# Shaping an antibody against a bacterial monooxygenase

Our target was an antibiotic biosynthesis monooxygenase from Pseudomonadota. The site spanned helices, strands and a loop rich in charged residues.

The target sequence: MLYMVFSGTIKDGKTEEFYRDIAAVSQKLTLQHDKAVVYQWHRDEENENRFFLNEQWESVEDLHAHFETLYKAFGPAKPTERLPSKILDYLDEARVNFYQTVG

The starting antibody Fv: VH: EVQLVQSGAEVKKPGASVKVSCKASGYNFLALDIHWVRQAPGQGLEWIGGIIILYGPTKYRQKFQGRVTMTADTSTSTVYMELSSLRSEDTAVYYCAREQQDENFLFTRSGLGVWGQGTLVTVSS VL: DVQVTQSPSSLSASVGDRVTITCRSSQSLYYDKGRNFLSWYLHKPGKAPQLLIYEAHKRASGVPDRFSGSGSGTDFTLTISSLQPEDFATYYCMQNYDETGTFGQGTKVEIK

Predicted structure:
Amino acid sequence: MLYMVFSGTIKDGKTEEFYRDIAAVSQKLTLQHDKAVVYQWHRDEENENRFFLNEQWESVEDLHAHFETLYKAFGPAKPTERLPSKILDYLDEARVNFYQTVG
Amino acid sequence: EVQLVQSGAEVKKPGASVKVSCKASGYNFLALDIHWVRQAPGQGLEWIGGIIILYGPTKYRQKFQGRVTMTADTSTSTVYMELSSLRSEDTAVYYCAREQQDENFLFTRSGLGVWGQGTLVTVSS
Amino acid sequence: DVQVTQSPSSLSASVGDRVTITCRSSQSLYYDKGRNFLSWYLHKPGKAPQLLIYEAHKRASGVPDRFSGSGSGTDFTLTISSLQPEDFATYYCMQNYDETGTFGQGTKVEIK
Repeated sequence: MLYMVFSGTIKDGKTEEFYRDIAAVSQKLTLQHDKAVVYQWHRDEENENRFFLNEQWESVEDLHAHFETLYKAFGPAKPTERLPSKILDYLDEARVNFYQTVG
Repeated sequence: EVQLVQSGAEVKKPGASVKVSCKASGYNFLALDIHWVRQAPGQGLEWIGGIIILYGPTKYRQKFQGRVTMTADTSTSTVYMELSSLRSEDTAVYYCAREQQDENFLFTRSGLGVWGQGTLVTVSS
Repeated sequence: DVQVTQSPSSLSASVGDRVTITCRSSQSLYYDKGRNFLSWYLHKPGKAPQLLIYEAHKRASGVPDRFSGSGSGTDFTLTISSLQPEDFATYYCMQNYDETGTFGQGTKVEIK
């Protein structure tokens, strides 16, 4: 079981575009085409420019397939990046963290 | 702490193959790429190739194309490098190395920050 | 493949000296936002290489302040501001711009 969070800060003036054109689109496509155990975007209540995407995947193979879904939907990444530039170009900063369950 | 622990020294004959393991611990194995670098006696460092653990494609230096295979076993957090059709000039210390961590998973090519202890492979007739 | 060439191939120096090593790439390693995909390593016999500098100028964790990197595009420099006894080693630059890696031939820093 993979537990991961994608988080970042959306560029000023781009929040509604990002949630409409990236978050909502990726959510729909991921639930239609991929085997996600959990896949849910969240907005920060105090800072609307901040988001996180909570993800759970049973296997690395399922996560690989999910990256292919994203590349088909949003185009290629830059050579030094792992997500489509269409997604990352909305963001001032972004990261992915991996977690282990506690208890 | 963060560690890369390699398999032990090997002695091989020309024409044989060798498979070196590199077990990672102390960080999320999926987050950062693993590279292989060798040093032959009296020579400089030579990059062999790299594997993108999470996304899967490998990249090899052209001179090793067709002779090298890099694989990962995510269940054991282990990367393998197999070099076939060994020649005497393949005698070297082989290192695995991990990307520098101050870039998050979203970025690559930040330099090789953590190194294994090295594995001596001797090819002799 | 992108090639990188170091200069000099070797040098002799005393403790306390300022040492400069250059690395020239066959093509630009500049990507964006000041990022250049060039790194510097220290290597002593019997030990694994040690990362000193990444992205041309960023010092790796635990690396002393006497080590600094500079340059952009095709020309890069590693500077040791005051050479210490533990700094006698071979130094390598490496590019990882074109999805392959290339080390320079190395610069041996020897005690005078």

All structures and outcomes here were computed, so every verdict on binding came from a predicted interface rather than a measurement. H: and L: mark the antibody's heavy and light chains, numbered sequentially along each, and unprefixed residues belong to the target.

At the start, CDR-H1 lay against F98, CDR-H2 met the helix carrying H64, F67 and E68, and CDR-H3 reached R82 and the strand around A94. The light chain touched the loop near T80. Each mutant was compared with its parent, the best design up to that point.

## 1. H:Y55L

My guess from the prediction was that H:Y55L greatly strengthened binding. This CDR-H2 tyrosine had rested against F67, E68 and Y71, with hydrogen bonds to H64 and E68. Leucine simply packed against H64 and F67, while elsewhere H:D102 gained a salt bridge to R95 and H:E99 lost one to R82. A smaller nonpolar side chain may have seated better on the helix. This mutant became the parent.

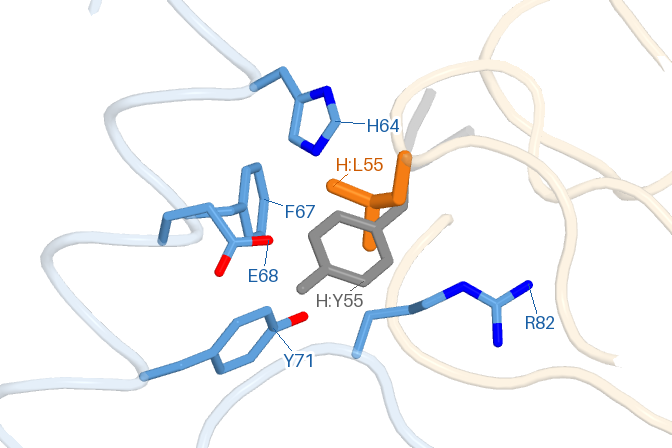
H:Y55L, with the old side chain gray, the new one orange, and target residues H64, F67, E68, Y71 and R82 blue. Only one of the repeated predictions is pictured each time, with dashes for its possible hydrogen bonds; the description keeps to bonds found in a majority of the models.

## 2. L:R35N

L:R35N: a better predicted binder. Neither residue at this CDR-L1 position held a steady contact with the target, so the benefit was probably indirect. H:F107 reached L88 and L:Y97 reached P79, although H:F105 left V96 and F98. The replacement was kept.

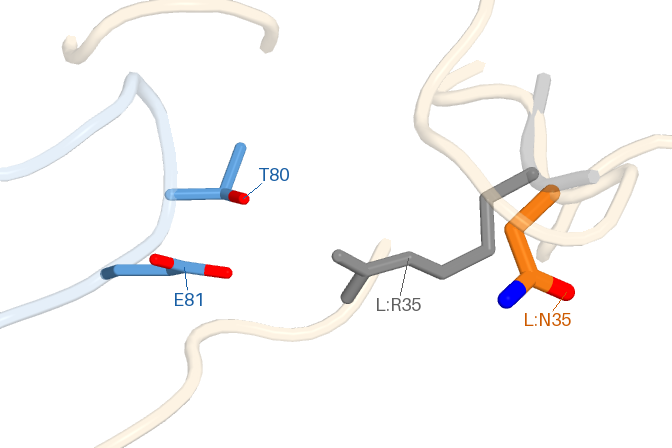
L:R35N with target residues T80 and E81.

## 3. H:L106G

Predicted binding, given H:L106G, dropped sharply. This CDR-H3 leucine had nestled among F6, L83, A94, R95 and V96, its backbone hydrogen-bonded to that of R82. The mutant could not be placed reliably on the target. Glycine presumably emptied a largely hydrophobic patch and loosened the loop, and the parent stayed.

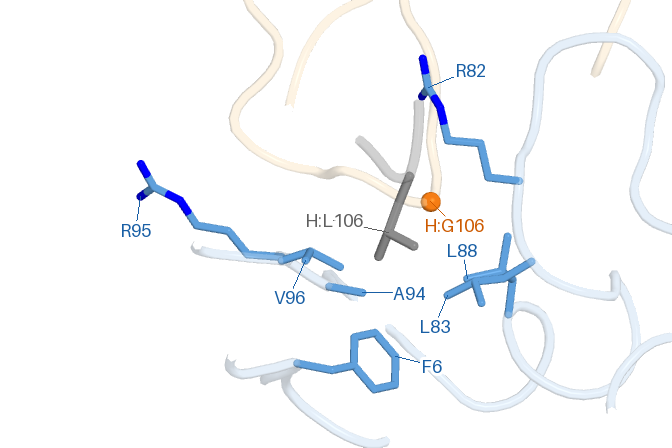
H:L106G with target residues F6, R82, L83, A94 and V96.

## 4. H:L30F + H:F107S

Here H:L30F + H:F107S lowered predicted binding severely. H:L30 in CDR-H1 had touched L2, V60 and F98, and H:F107 in CDR-H3 had touched E81, L88 and A94. No trustworthy bound arrangement emerged. Crowding at the first position or lost packing at the second could have been responsible, and both replacements were discarded.

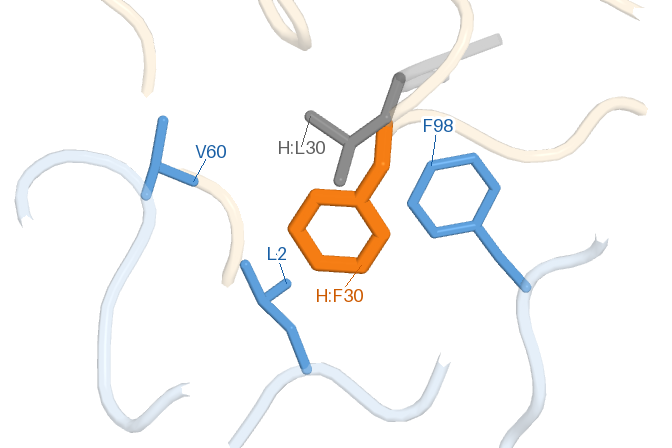
H:L30F with target residues L2, V60 and F98.

## 5. H:F107V

If H:F107V went ahead, the parent was expected to remain the better binder. Phenylalanine had spanned E81, L88 and A94, whereas valine only grazed T80, E81 and R82. New backbone hydrogen bonds elsewhere in CDR-H3 did not compensate. Valine, though hydrophobic, was probably too short, so phenylalanine stayed.

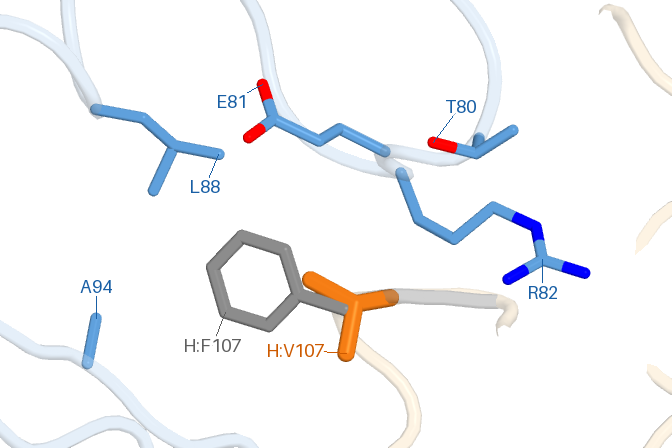
H:F107V with target residues T80, E81, R82, L88 and A94.

## 6. H:F107H

My reading of the prediction was that H:F107H weakened binding greatly. Histidine kept the contact with E81 but lost L88 and A94. Since it fared even worse than valine, I inferred that hydrophobic character mattered here as well as reach. It was not retained.

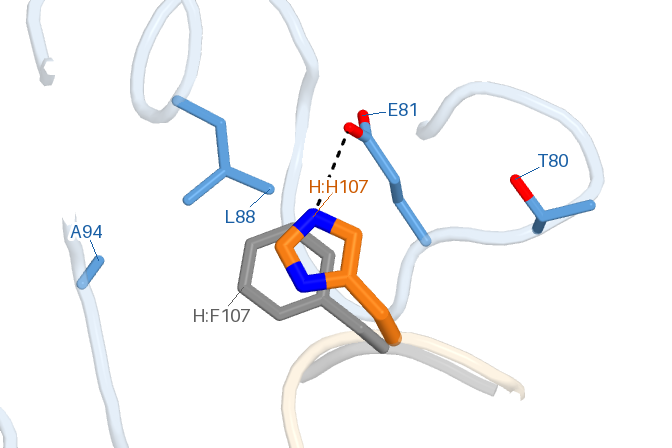
H:F107H with target residues T80, E81, L88 and A94.

## 7. H:L106D

H:L106D: a far worse binder in the model. As with glycine, no dependable complex was found. Aspartate would have brought a charge into leucine's place beside F6, L83 and V96, where shedding water would be costly. Both results suggested a need for nonpolar bulk, and leucine remained.

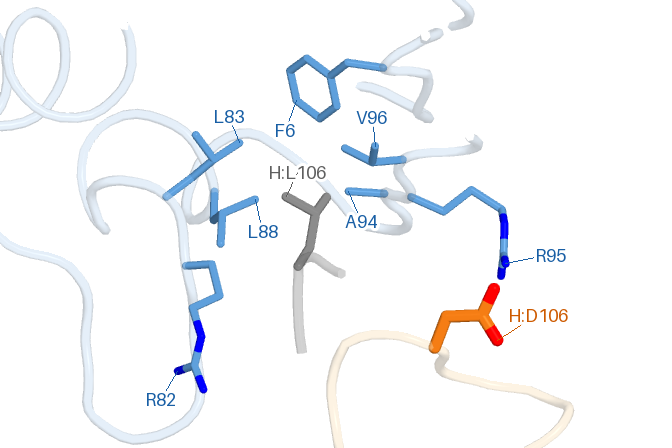
H:L106D laid onto the parent's pose, with target residues F6, R82, L83, A94 and V96.

## 8. H:N28T + H:P57K

Computed binding, given H:N28T + H:P57K, rose. In CDR-H1, threonine lay against F98 just as asparagine had. In CDR-H2, proline had made no lasting contact, while lysine formed a salt bridge with E68. H:L54 also gained R82 and F98, though the bridge from H:D102 to R95 disappeared. The new charge pair was a plausible cause, but neither replacement was tested alone. Both were carried forward.

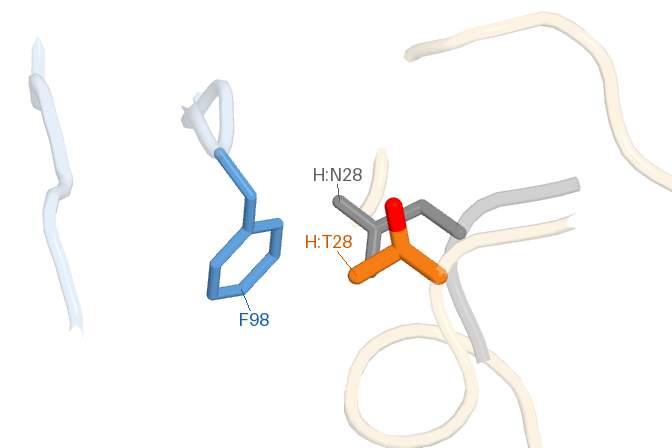
H:N28T with target residue F98.

## 9. H:L54I

Here H:L54I lowered modelled binding. Isoleucine preserved this CDR-H2 position's backbone hydrogen bond to H64 and its packing with F67 and F98, but lost R82. Elsewhere, L:Y31 slipped off T80. Branching nearer the backbone may have fitted less well, and the parent stood.

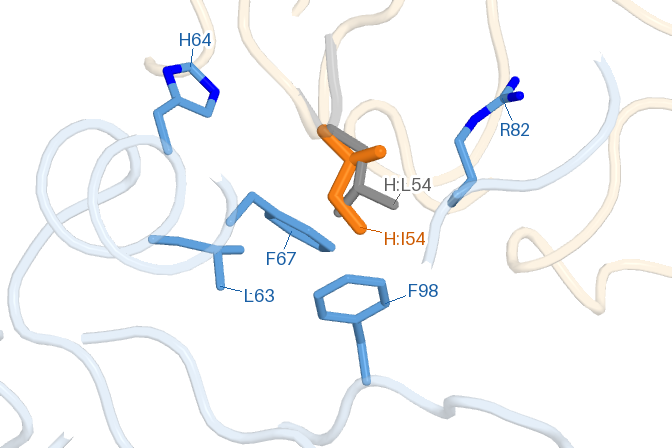
H:L54I with target residues L63, H64, F67, R82 and F98.

## 10. H:A31K + H:R109N

If H:A31K + H:R109N went ahead, the parent was predicted to be outperformed. The CDR-H1 alanine had touched F98, while lysine instead donated a hydrogen bond to the backbone of V96. Position H:109 in CDR-H3 had no stable contact before or after.

Elsewhere, H:E103 gained a salt bridge to R95 and H:N104 met E93. In this model H:F105 occupied the patch around F6 and L83, with H:L106 beside L88 and E93. Either replacement could have contributed, and the pair made the new parent.

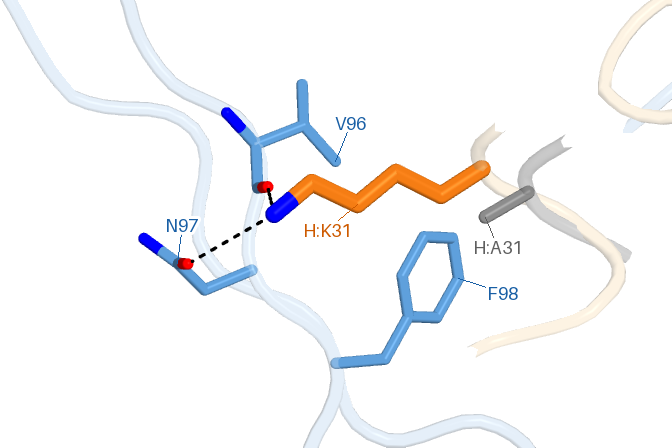
H:A31K with target residues V96, N97 and F98.

## 11. L:F37Y

My guess from the model was that L:F37Y weakened binding. Both rings at this CDR-L1 position leaned on T80, so the local contact did not explain the result. Farther away, the H:E103 bridge to R95 vanished, as did the contacts of H:N104 with E93 and A94. Phenylalanine was kept.

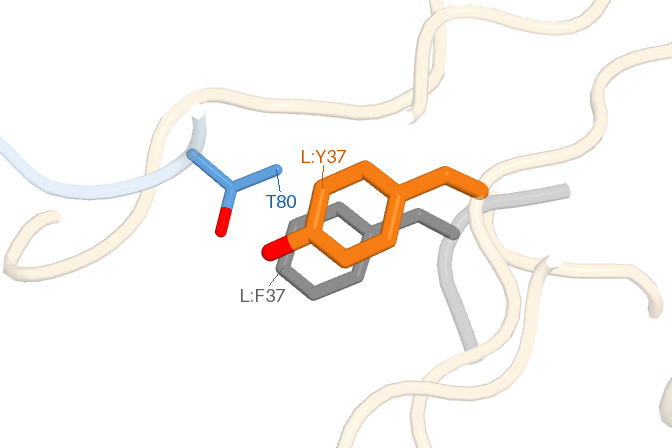
L:F37Y with target residue T80.

## 12. H:K31V

H:K31V: a worse predicted binder. Valine's side chain could not hydrogen-bond to V96 and settled against F98 instead. Meanwhile H:T28 lost F98, H:N104 lost E93, and H:E99 lost its bridge to R82. Nonpolar packing seemed a poor exchange for what lysine offered, so lysine stayed.

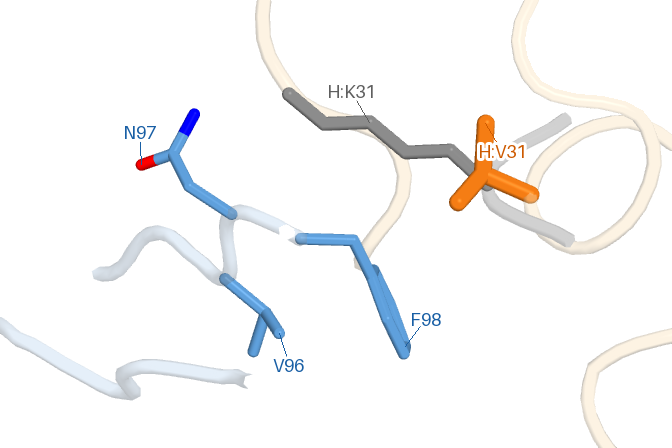
H:K31V with target residues V96, N97 and F98.

## 13. H:K31F

Expected binding, given H:K31F, fell steeply. Phenylalanine likewise traded the V96 hydrogen bond for contact with F98, and again H:T28 lost F98 and H:N104 lost E93. The bulky ring may have been harder to accommodate than valine. The parent was unchanged.

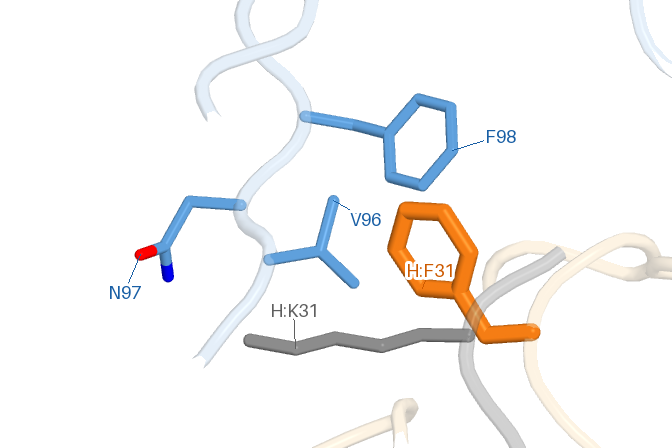
H:K31F with target residues V96, N97 and F98.

## 14. L:Y97L

Here L:Y97L reduced predicted binding. The CDR-L3 tyrosine had rested on T80, which leucine hardly reached, and the salt bridge from L:K33 to E81 was also lost. The ring perhaps helped position the light chain against the target's loop. Tyrosine remained.

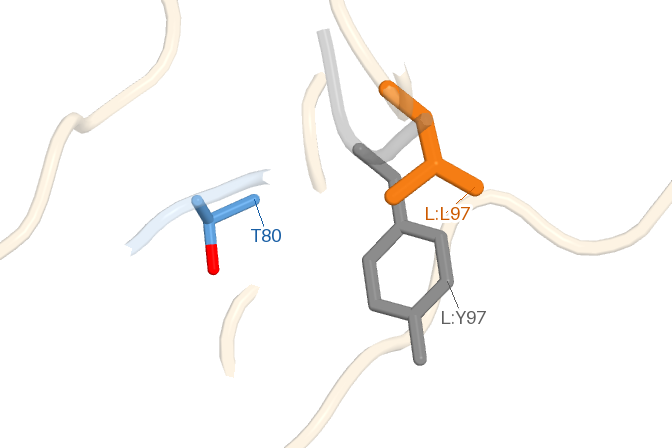
L:Y97L with target residue T80.

## 15. H:L54I + H:T108P

If H:L54I + H:T108P went ahead, the parent was expected to bind better. Isoleucine made the same contacts as this parent's leucine. Proline in CDR-H3 still touched T80 but lost R82 and threonine's backbone hydrogen bond with T80, consistent with its lack of an amide hydrogen. Because H:L54I alone had hurt an earlier parent, I could not assign the loss to proline. Neither was adopted.

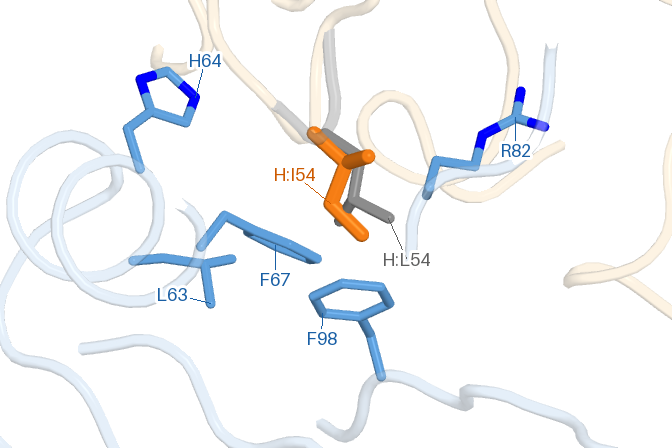
H:L54I with target residues L63, H64, F67, R82 and F98.

## 16. H:K31Q

My reading of the model was that H:K31Q weakened binding. Glutamine kept the hydrogen bond to V96 and added contact with F98, so that bond alone could not explain lysine's advantage. H:E103 lost its bridge to R95 and, as with valine and phenylalanine, H:N104 left E93. Lysine's charge or length may have supported the arrangement of CDR-H3, and it was retained.

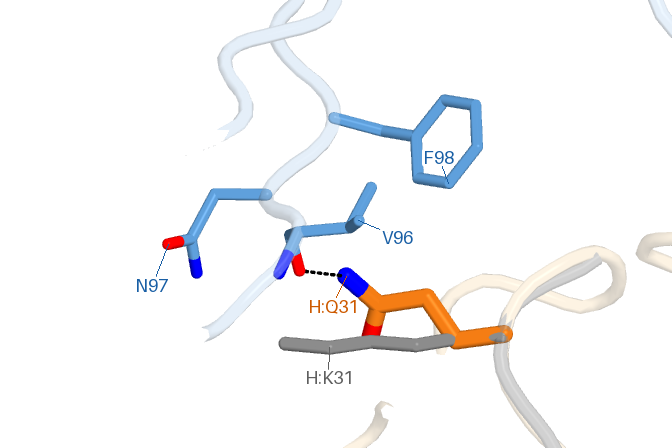
H:K31Q with target residues V96, N97 and F98.

## What the target asked of a binder

The best design was mutant 10, carrying H:N28T + H:A31K + H:Y55L + H:P57K + H:R109N + L:R35N. It was predicted to bind far better than the start, with a confidently modelled interface.

Its sequence: VH: EVQLVQSGAEVKKPGASVKVSCKASGYTFLKLDIHWVRQAPGQGLEWIGGIIILLGKTKYRQKFQGRVTMTADTSTSTVYMELSSLRSEDTAVYYCAREQQDENFLFTNSGLGVWGQGTLVTVSS VL: DVQVTQSPSSLSASVGDRVTITCRSSQSLYYDKGNNFLSWYLHKPGKAPQLLIYEAHKRASGVPDRFSGSGSGTDFTLTISSLQPEDFATYYCMQNYDETGTFGQGTKVEIK

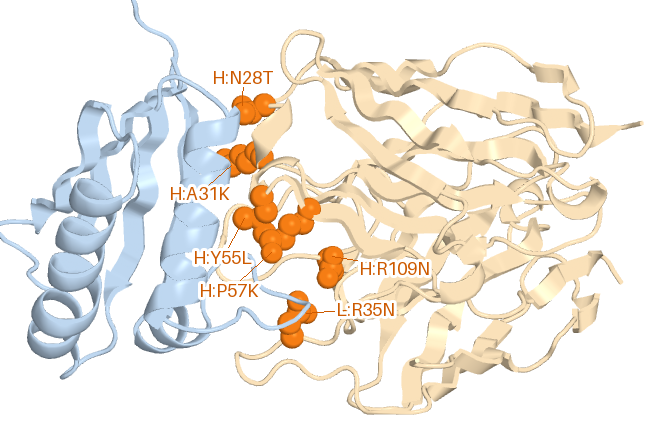
The whole final complex, with the target pale blue, the binder pale orange and side chains that differ from the start as orange spheres.

Along the helix, the predictions favored leucines at H:54 and H:55 against F67, CDR-H2 backbone hydrogen bonds to H64, and possibly lysine at H:57 opposite E68. On the strands, they favored lysine at H:31 reaching V96, with H:L30 beside F98. Large hydrophobic side chains suited H:105 to H:107: in the final model H:F105 covered F6, L83 and V96 and H:L106 met L88, although H:F107 no longer made a steady contact. At the target's loop, H:D33 and H:E99 paired with R82, while H:T108, L:F37 and L:Y97 held T80.

The predictions argued against glycine or aspartate at H:106, smaller or more polar residues at H:107, and neutral substitutes for H:K31. They also disfavored losing the ring at L:97, and even replacements as conservative as H:L54I and L:F37Y.